# Editing a minibinder against a zinc-responsive transcriptional regulator

The target was a zinc-responsive transcriptional regulator from Haploplasma axanthum, possibly a single domain of it. All structures and binding effects here were computed, not measured.

Target sequence: MQIGDLAKKTNKTIDTLRYYQSLGLIESKKKGKNYYFTTVDINIIEAIDIFKNIGLSLSDIKSIISLNNTNKSIDDYTIDELMSVKNILENCLDQNKKREENIKKSYLIINKMLEKLGDKIW

Starting binder: MKKKSFYFLLFVKALAAAGGEITDPELRKKLISFLERYLEILEESEGDFEKEKKMIREALEYLRKLQKQ

Predicted structure:
């Protein structure tokens, strides 16, 4: 399928898909002079959406894709490969904990501001 | 495509196993759709993915039950 059809099927803009392509997250295939995408690319884009909702960055997702592009049987993953996945998830967790702390600080500040405004309204 | 890992296979296993922790119905629907397509890709693939297919089918069954609640 062409990139326009991929955009329609995935509810993405062509600019977003070009950006994913520039990052190496999706790749066009060649048939004669024509370049095309497949249902594998749809599946990758669906995965990107899910991973972003969980809190992974596109950089984290690219790292995961690079790790999983080895020519290994699924049963033959080494402890080092498992640790690499674990490290990506742990870093994501740490970044989300930092975001949560910042949101809590903002909540406290905003609540204090509302209290001060309430005092003056009386 | 030899036994080259399908994209995200290791993460797909972990995500499928943790799918019950997803409480957002829209995200769960997206996960179900992703796993259904991923399973179809594996079924059309050369190579032995029977263990992975079984795990994904079991995860889909569970996620579909949660989606009905």
């Amino acid at each position: 399928m062409q990139i326009g059809d991929l955009a329609k099927k995935t509810n993405k803009t062509i600019d977003t898909l070009r950006y994913y392509q520039s990052l190496g997250l999706i790749e066009s295939k060649k048939k004669g002079k024509n370049y095309y995408f497949t249902t594998v690319d749809i599946n990758i884009i669906e995965a990107i959406d899910i991973f972003k909702n969980i809190g992974l960055s596109l950089s984290d997702i690219k790292s995961i894709i690079s790790l999983n592009n080895t020519n290994k049987s699924i049963d033959d993953y080494t402890i080092d490969e498992l640790m690499s996945v674990k490290n990506i998830l742990e870093n994501c967790l740490d970044q989300n904990k930092k975001r949560e702390e910042n949101i809590k600080k903002s909540y406290l500040i905003i609540n204090k501001m509302l209290e001060k405004l309430g005092d003056k309204i009386w | 495509m030899k036994k080259k890992s399908f994209y995200f296979l290791l993460f797909v296993k972990a995500l499928a196993a943790a799918g019950g922790e997803i409480t957002d119905p829209e995200l769960r629907k997206k996960l179900i759709s992703f796993l259904e397509r991923y399973l179809e890709i594996l079924e059309e693939s050369e190579g032995d993915f029977e263990k992975e297919k079984k795990m994904i089918r079991e995860a889909l069954e569970y996620l579909r039950k949660l989606q009905k609640q």

The 69-residue binder lay against the target mainly through its first two helices. On helix 1, Phe8 and Phe11 met a hydrophobic surface around target Phe51, while Leu9 and Lys13 touched Ile74 in a target loop. Helix 2 followed the target helix from Val40 to Asn53. Helix 3 added a salt bridge from Lys51 to target Asp75.

## Step 1: p.Leu27Gln

Relative to the starting design, p.Leu27Gln greatly weakened the predicted association. Binder Leu27 had rested against target Ile50 and Asn53, and the variant could not be placed reliably. A polar amide probably made a poor cover for Ile50.

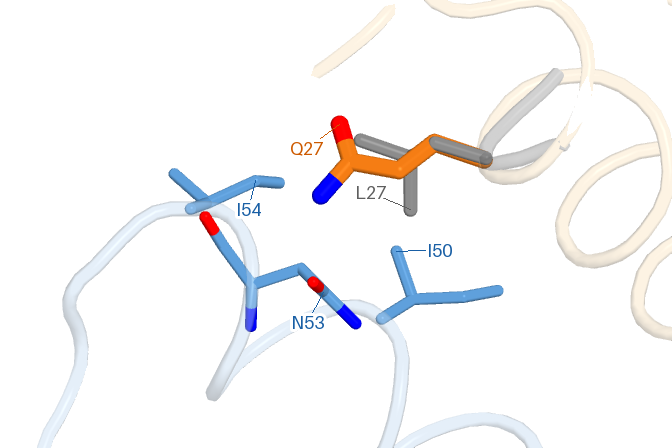
p.Leu27Gln overlaid on the earlier pose, with the old side chain gray, the new one orange and target Ile50, Asn53 and Ile54 blue. Dashes in these pictures mark polar contacts in a single prediction; the text follows the consensus of the predictions, so the two can differ.

## Step 2: p.Leu9Arg

My read on p.Leu9Arg was a probable gain in predicted affinity. Binder Leu9 had touched target Ile74, whereas arginine hydrogen-bonded to the backbone of target Thr70 and Lys72. A long hydrogen-bond donor plausibly suited the loop's exposed carbonyls. Binder Lys13 also gained a salt bridge with target Asp75. The edit was kept.

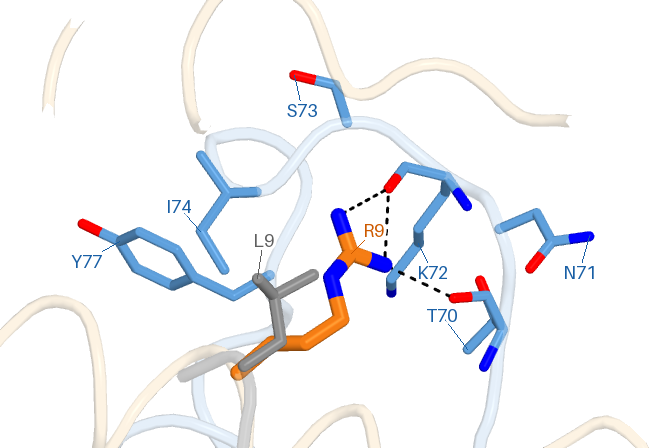
p.Leu9Arg beside target Thr70, Lys72 and Ile74.

## Step 3: p.Phe34Glu

As for p.Phe34Glu, the binder ended up with far worse predicted binding. Binder Phe34 had covered target Asn43, Glu46, Ala47 and Ile50, its backbone hydrogen-bonding to Asn43. No dependable pose remained, perhaps because glutamate removed that cover and brought negative charge near Glu46.

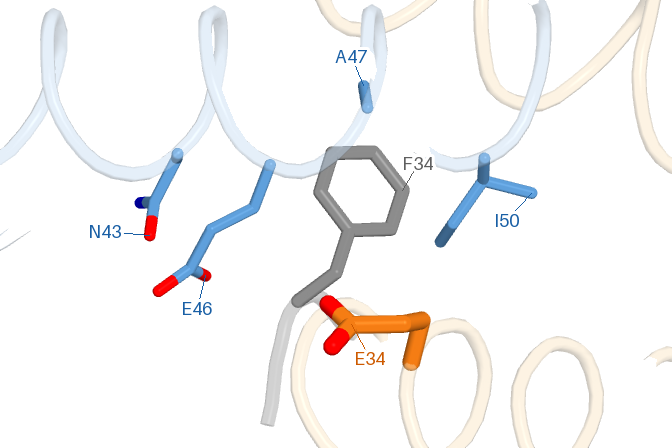
p.Phe34Glu with target Asn43, Glu46, Ala47 and Ile50.

## Step 4: p.Lys2Leu + p.Phe11His

Predicted binding by the p.Lys2Leu + p.Phe11His variant fell far behind that of the best design so far. Its placement was uncertain. Binder Lys2 had only grazed target Asn69, but Phe11 had sat among target Phe51, Leu56, Ile64 and Leu89. A polar ring in that oily site was the likelier cause, though neither edit was isolated.

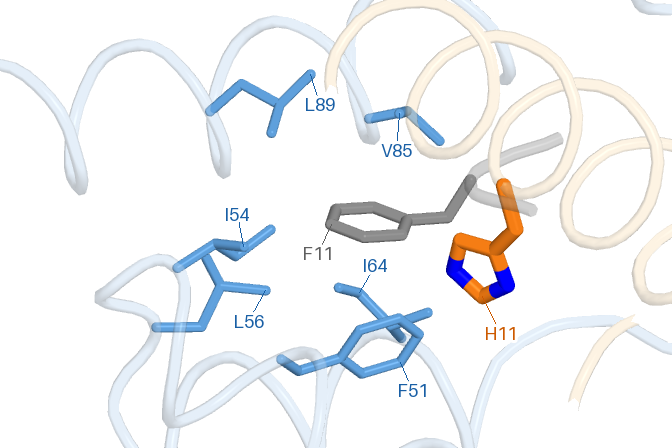
p.Phe11His overlaid on the earlier pose, with target Phe51, Leu56, Ile64 and Leu89.

## Step 5: p.Leu10Met + p.Ala14Leu

Relative to the best design so far, p.Leu10Met + p.Ala14Leu strengthened the modelled association. Binder Met10 retained target Tyr77 and Val85 but dropped Ile74 and Glu81. Leu14 brushed target Val85 and Leu89, where alanine had made no lasting contact. Binder Phe11 traded target Leu56 for Val85 and Ile88. Together the edits may have fitted this hydrophobic patch better, and both were kept.

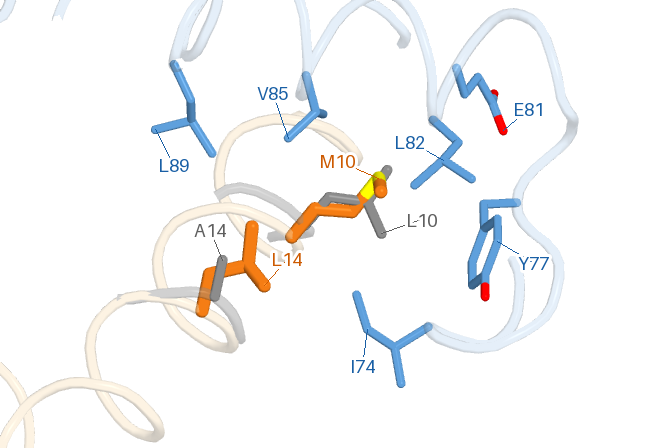
p.Leu10Met + p.Ala14Leu near target Tyr77, Val85 and Leu89.

## Step 6: p.Phe8Leu + p.Lys30Ala

I read p.Phe8Leu + p.Lys30Ala as a probable large loss in predicted affinity. Binder Phe8 had nestled among target Ala47, Phe51, Ile64 and Ile65, while Lys30 had skimmed Ile50. The variant gave no trustworthy pose, so the responsibility could not be divided.

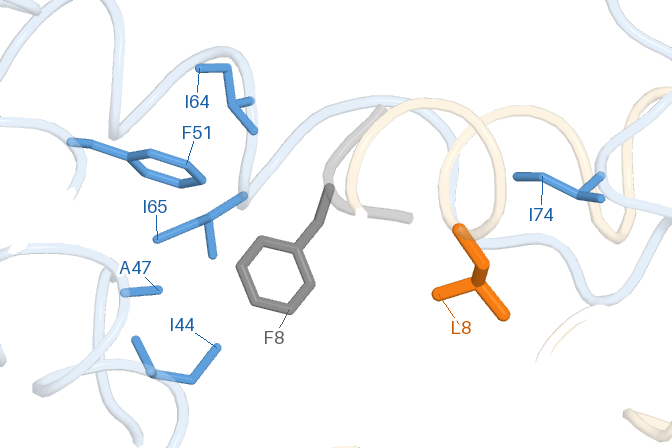
p.Phe8Leu overlaid on the earlier pose, with target Ala47, Phe51, Ile64 and Ile65.

## Step 7: p.Tyr7Phe + p.Leu31Tyr

With p.Tyr7Phe + p.Leu31Tyr, the binder was predicted to bind much worse. The pose shifted: binder position 7 left target Ile64, Leu67, Glu81, Ser84 and Val85 for Ile44 and a backbone hydrogen bond to Asn68. Tyr31 still met target Ile50. Binder Ser5 and Phe6 lost hydrogen bonds to the target backbone, but the contacts did not clearly explain the size of the drop.

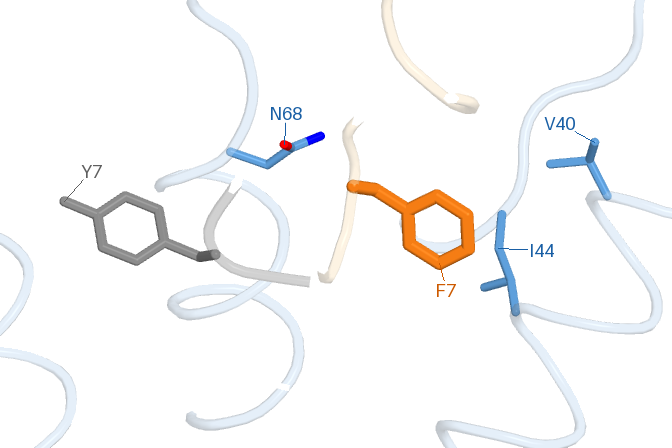
p.Tyr7Phe with target Val40, Ile44 and Asn68, the old binder overlaid on the new pose.

## Step 8: p.Arg9Lys + p.Phe34Ser

Modelled binding by the p.Arg9Lys + p.Phe34Ser variant badly trailed that of the best design so far. No reliable pose emerged. Binder Arg9 had bonded to the backbone of target Lys72, which lysine could in principle do. Serine could hardly replace Phe34's cover over target Ala47 and Ile50, making it the stronger suspect.

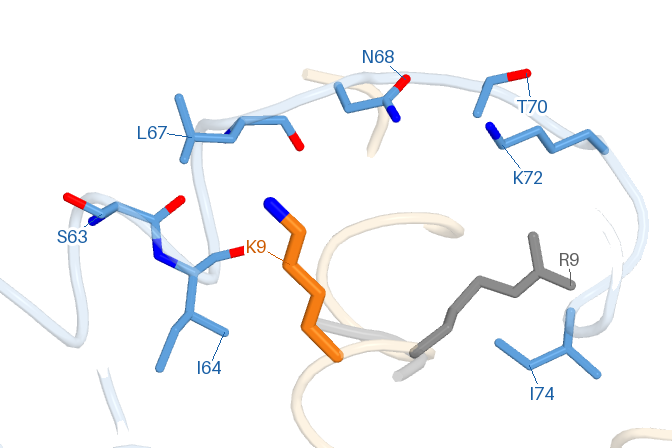
p.Arg9Lys overlaid on the earlier pose, near target Thr70, Lys72 and Ile74.

## Step 9: p.Phe6Tyr + p.Arg37Phe

Against the best design so far, p.Phe6Tyr + p.Arg37Phe sharply weakened the predicted association. Binder Phe6 had lain along the target loop around Ile74, and Arg37 had formed a salt bridge with target Glu46. The variant's position was unresolved. Phenylalanine could not supply that charge pair, although the added hydroxyl at position 6 may also have mattered.

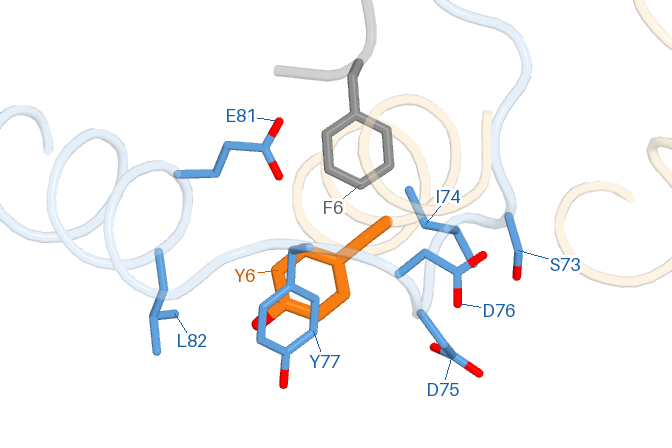
p.Phe6Tyr overlaid on the earlier pose, with target Ser73, Ile74, Tyr77 and Glu81.

## Step 10: p.Lys4Glu + p.Leu15Glu

My read on p.Lys4Glu + p.Leu15Glu was a probable steep fall in computed affinity. Binder Lys4 had made only glancing contacts, including target Val40, while Leu15 had covered target Ile50 and Phe51. No credible pose survived. Burying a carboxylate there, or adding negative charge near the target's acidic residues, could have been responsible.

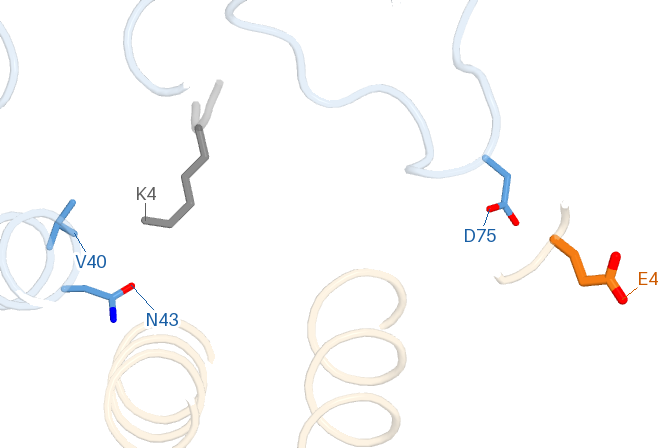
p.Lys4Glu overlaid on the earlier pose, with target Val40, Asn43 and Asp75.

## Step 11: p.Arg9Tyr + p.Tyr38Ile

As for p.Arg9Tyr + p.Tyr38Ile, predicted binding ended up far worse. The edits replaced binder Arg9, which bonded to the backbone of target Lys72, and Tyr38, which leaned on target Asn43. The variant could not be positioned with confidence, and either loss might have contributed.

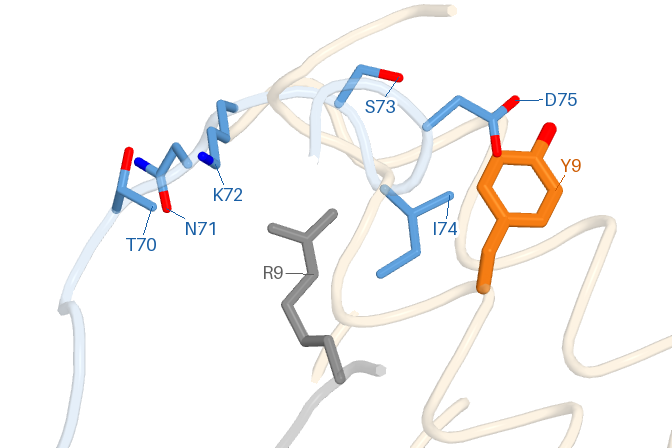
p.Arg9Tyr overlaid on the earlier pose, near target Thr70, Lys72 and Ile74.

## Step 12: p.Lys13Leu

Predicted binding by the p.Lys13Leu variant lagged far behind that of the best design so far. Leucine preserved the contact with target Ile74 but gave up the salt bridge to Asp75, and binder Leu27 lost target Ile50. New backbone hydrogen bonds to target Tyr77 did not compensate, suggesting that lysine's charge mattered.

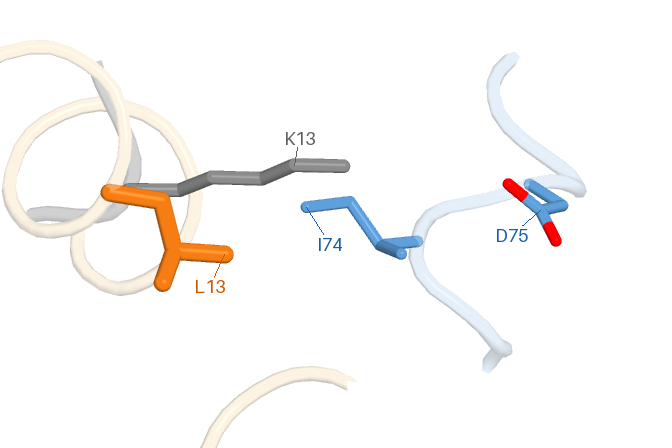
p.Lys13Leu beside target Ile74 and Asp75.

## Step 13: p.Phe8Leu + p.Leu31Val

Relative to the best design so far, p.Phe8Leu + p.Leu31Val strengthened the predicted association. The pose shifted, taking binder position 8 from the target's Phe51 patch to Asn43 and Ile44, while Val31 stayed on Ile50. Binder Arg9 gained target Ile74, and Met10 gained Ile64 and a backbone hydrogen bond to Tyr77.

Leu8 had also appeared in step 6, so its effect apparently depended on the accompanying edit. Two smaller side chains may have let the helices settle differently. Both were carried forward.

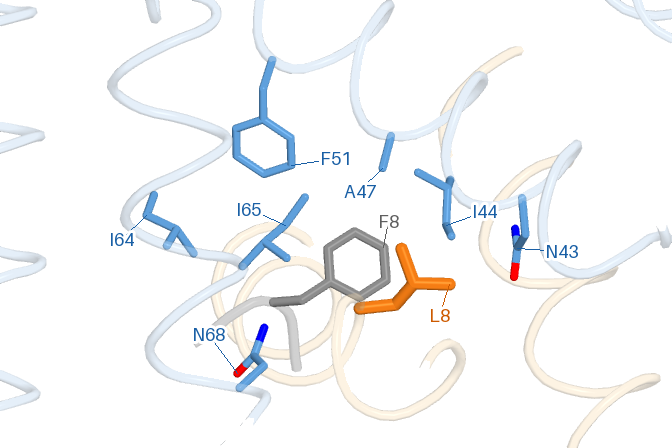
p.Phe8Leu with target Asn43, Ile44, Ala47 and Phe51.

## Step 14: p.Arg9Lys + p.Arg37Gln

I read p.Arg9Lys + p.Arg37Gln as a probable large loss in modelled affinity. Binder Lys9 reproduced arginine's contacts with target Lys72 and Ile74. Gln37 retained only target Asn43, losing Ile42 and the Glu46 salt bridge. That pointed toward position 37, without isolating it.

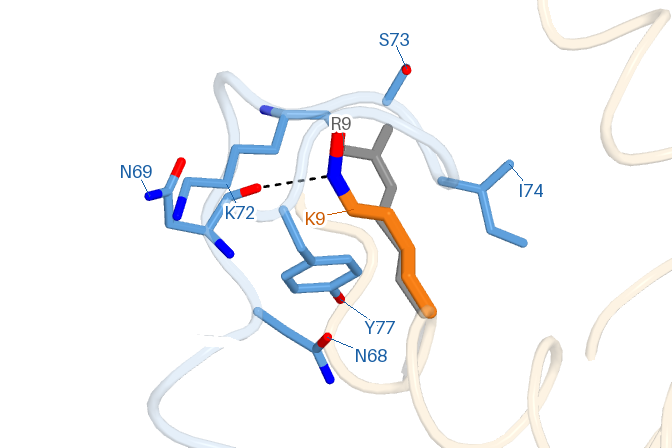
p.Arg9Lys beside target Lys72, Ile74 and Tyr77.

## Step 15: p.Tyr7Phe + p.Phe11Arg

With p.Tyr7Phe + p.Phe11Arg, the binder was expected to bind far worse. Binder Tyr7 had touched target Ile44 and Ile65, and Phe11 now sat among target Ala47, Phe51, Ile61, Ile64 and Ile65. No convincing pose remained. Burying arginine's charge there seemed costlier than removing a hydroxyl.

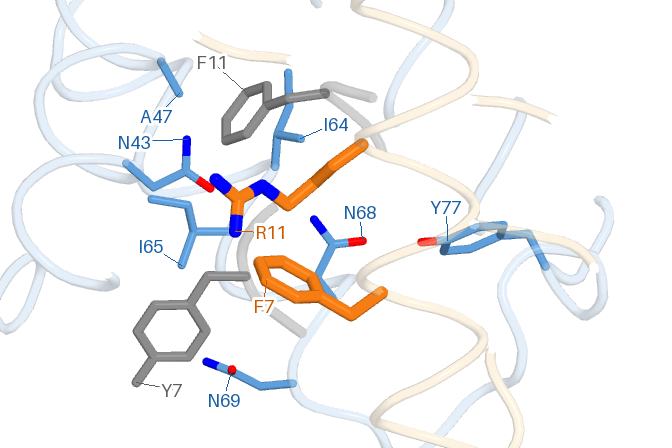
p.Tyr7Phe + p.Phe11Arg overlaid on the earlier pose, with target Ala47, Ile64, Ile65 and Asn68.

## Step 16: p.Leu8Phe + p.Arg9Leu

Computed binding by the p.Leu8Phe + p.Arg9Leu variant trailed that of the best design so far. Binder Phe8 met target Ile44 and Ala47 without regaining Phe51. Leu9 made no lasting contact, and Met10 lost target Ile64 and its hydrogen bond to Tyr77. Losing arginine's bond to the loop plausibly contributed.

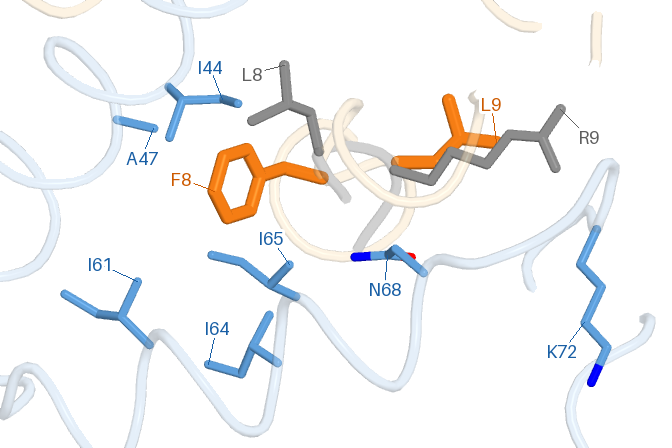
p.Leu8Phe + p.Arg9Leu with target Ile44, Ala47 and Lys72.

## Step 17: p.Phe6Asn

Relative to the best design so far, p.Phe6Asn left the predicted association essentially unchanged. In this pose binder Phe6 only brushed target Asn68 and Asn71, and asparagine similarly grazed Asn69. The position appeared peripheral, and the edit was not kept.

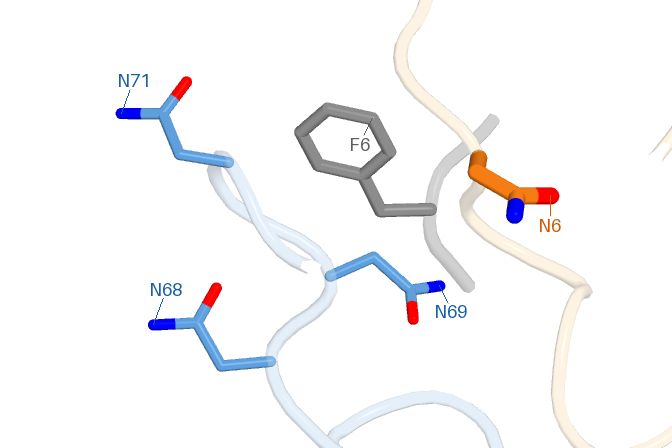
p.Phe6Asn near target Asn68, Asn69 and Asn71.

## Step 18: p.Arg9Leu + p.Leu15Tyr

My read on p.Arg9Leu + p.Leu15Tyr was a probable large drop in predicted affinity. The binder could not be placed reliably. Leucine lacked Arg9's donor for the target Lys72 backbone, and tyrosine may have crowded target Ile50 and Phe51, where Leu15 had fitted.

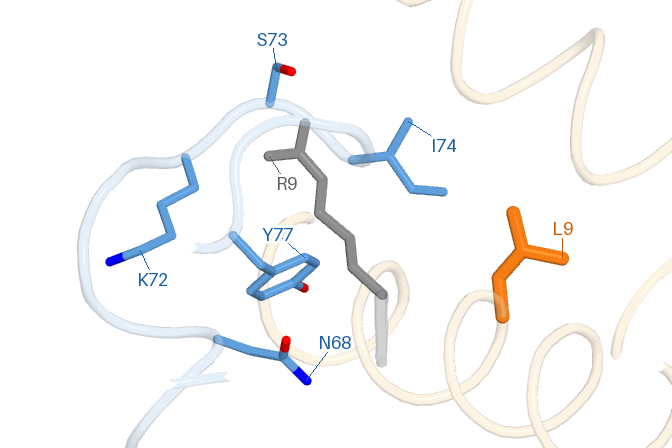
p.Arg9Leu overlaid on the earlier pose, with target Lys72, Ile74 and Tyr77.

## Step 19: p.Tyr7Gly

As for p.Tyr7Gly, the binder ended up with better predicted binding. Binder Tyr7 had touched target Ile44 and Ile65, with a backbone hydrogen bond to Asn68. Glycine only skimmed target Ile64, Ile65 and Asn69, but binder Lys4 gained target Ile44 and Ser5 gained Val40. Removing the ring may have let the start of helix 1 sit closer. The edit was kept.

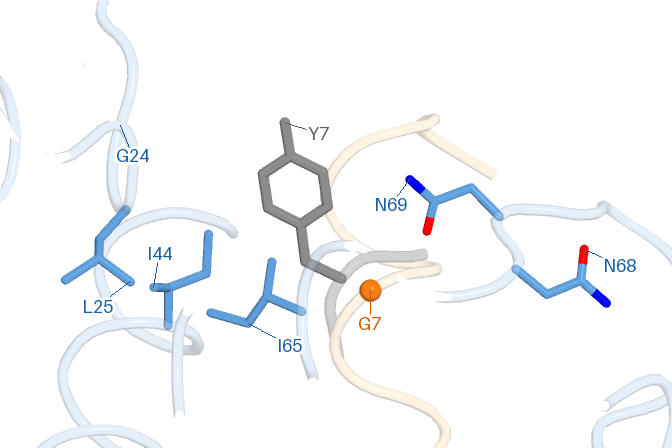
p.Tyr7Gly with target Ile44, Ile65, Asn68 and Asn69.

## The final design

The best design overall carried p.Tyr7Gly + p.Phe8Leu + p.Leu9Arg + p.Leu10Met + p.Ala14Leu + p.Leu31Val. It was predicted to bind far better than the start, with a confidently modelled interface.

Final binder: MKKKSFGLRMFVKLLAAAGGEITDPELRKKVISFLERYLEILEESEGDFEKEKKMIREALEYLRKLQKQ

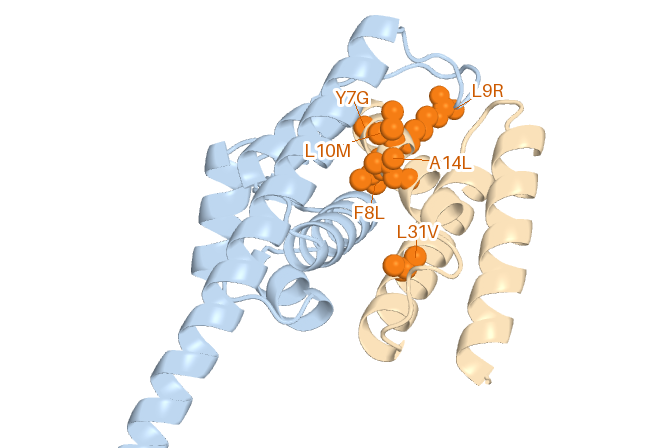
The final complex, with the target pale blue, the binder pale orange and side chains that differ from the start as orange spheres.

## What this target wants

The predictions favored a hydrophobic center. Binder Phe11 sat among target Ala47, Phe51, Ile61, Ile64 and Ile65, while Leu15, Leu27, Val31 and Phe34 covered target Ile50. Met10 and Leu14, introduced together, extended this surface to target Val85.

Around that center, they favored positive side chains: binder Arg9 bonding to the backbone of target Lys72, Lys13 pairing with Asp75, and Arg37 with Glu46. In the final pose, they preferred glycine to tyrosine at binder position 7, accommodated leucine at 8 alongside Val31, and tolerated either phenylalanine or asparagine at 6.

They argued against polar or charged replacements at binder positions 27 and 34, and against leucine in place of Lys13 or Arg9. Less certainly, because those edits came in pairs, they disfavored polar residues at 11 and 15 and losing the charge at 37.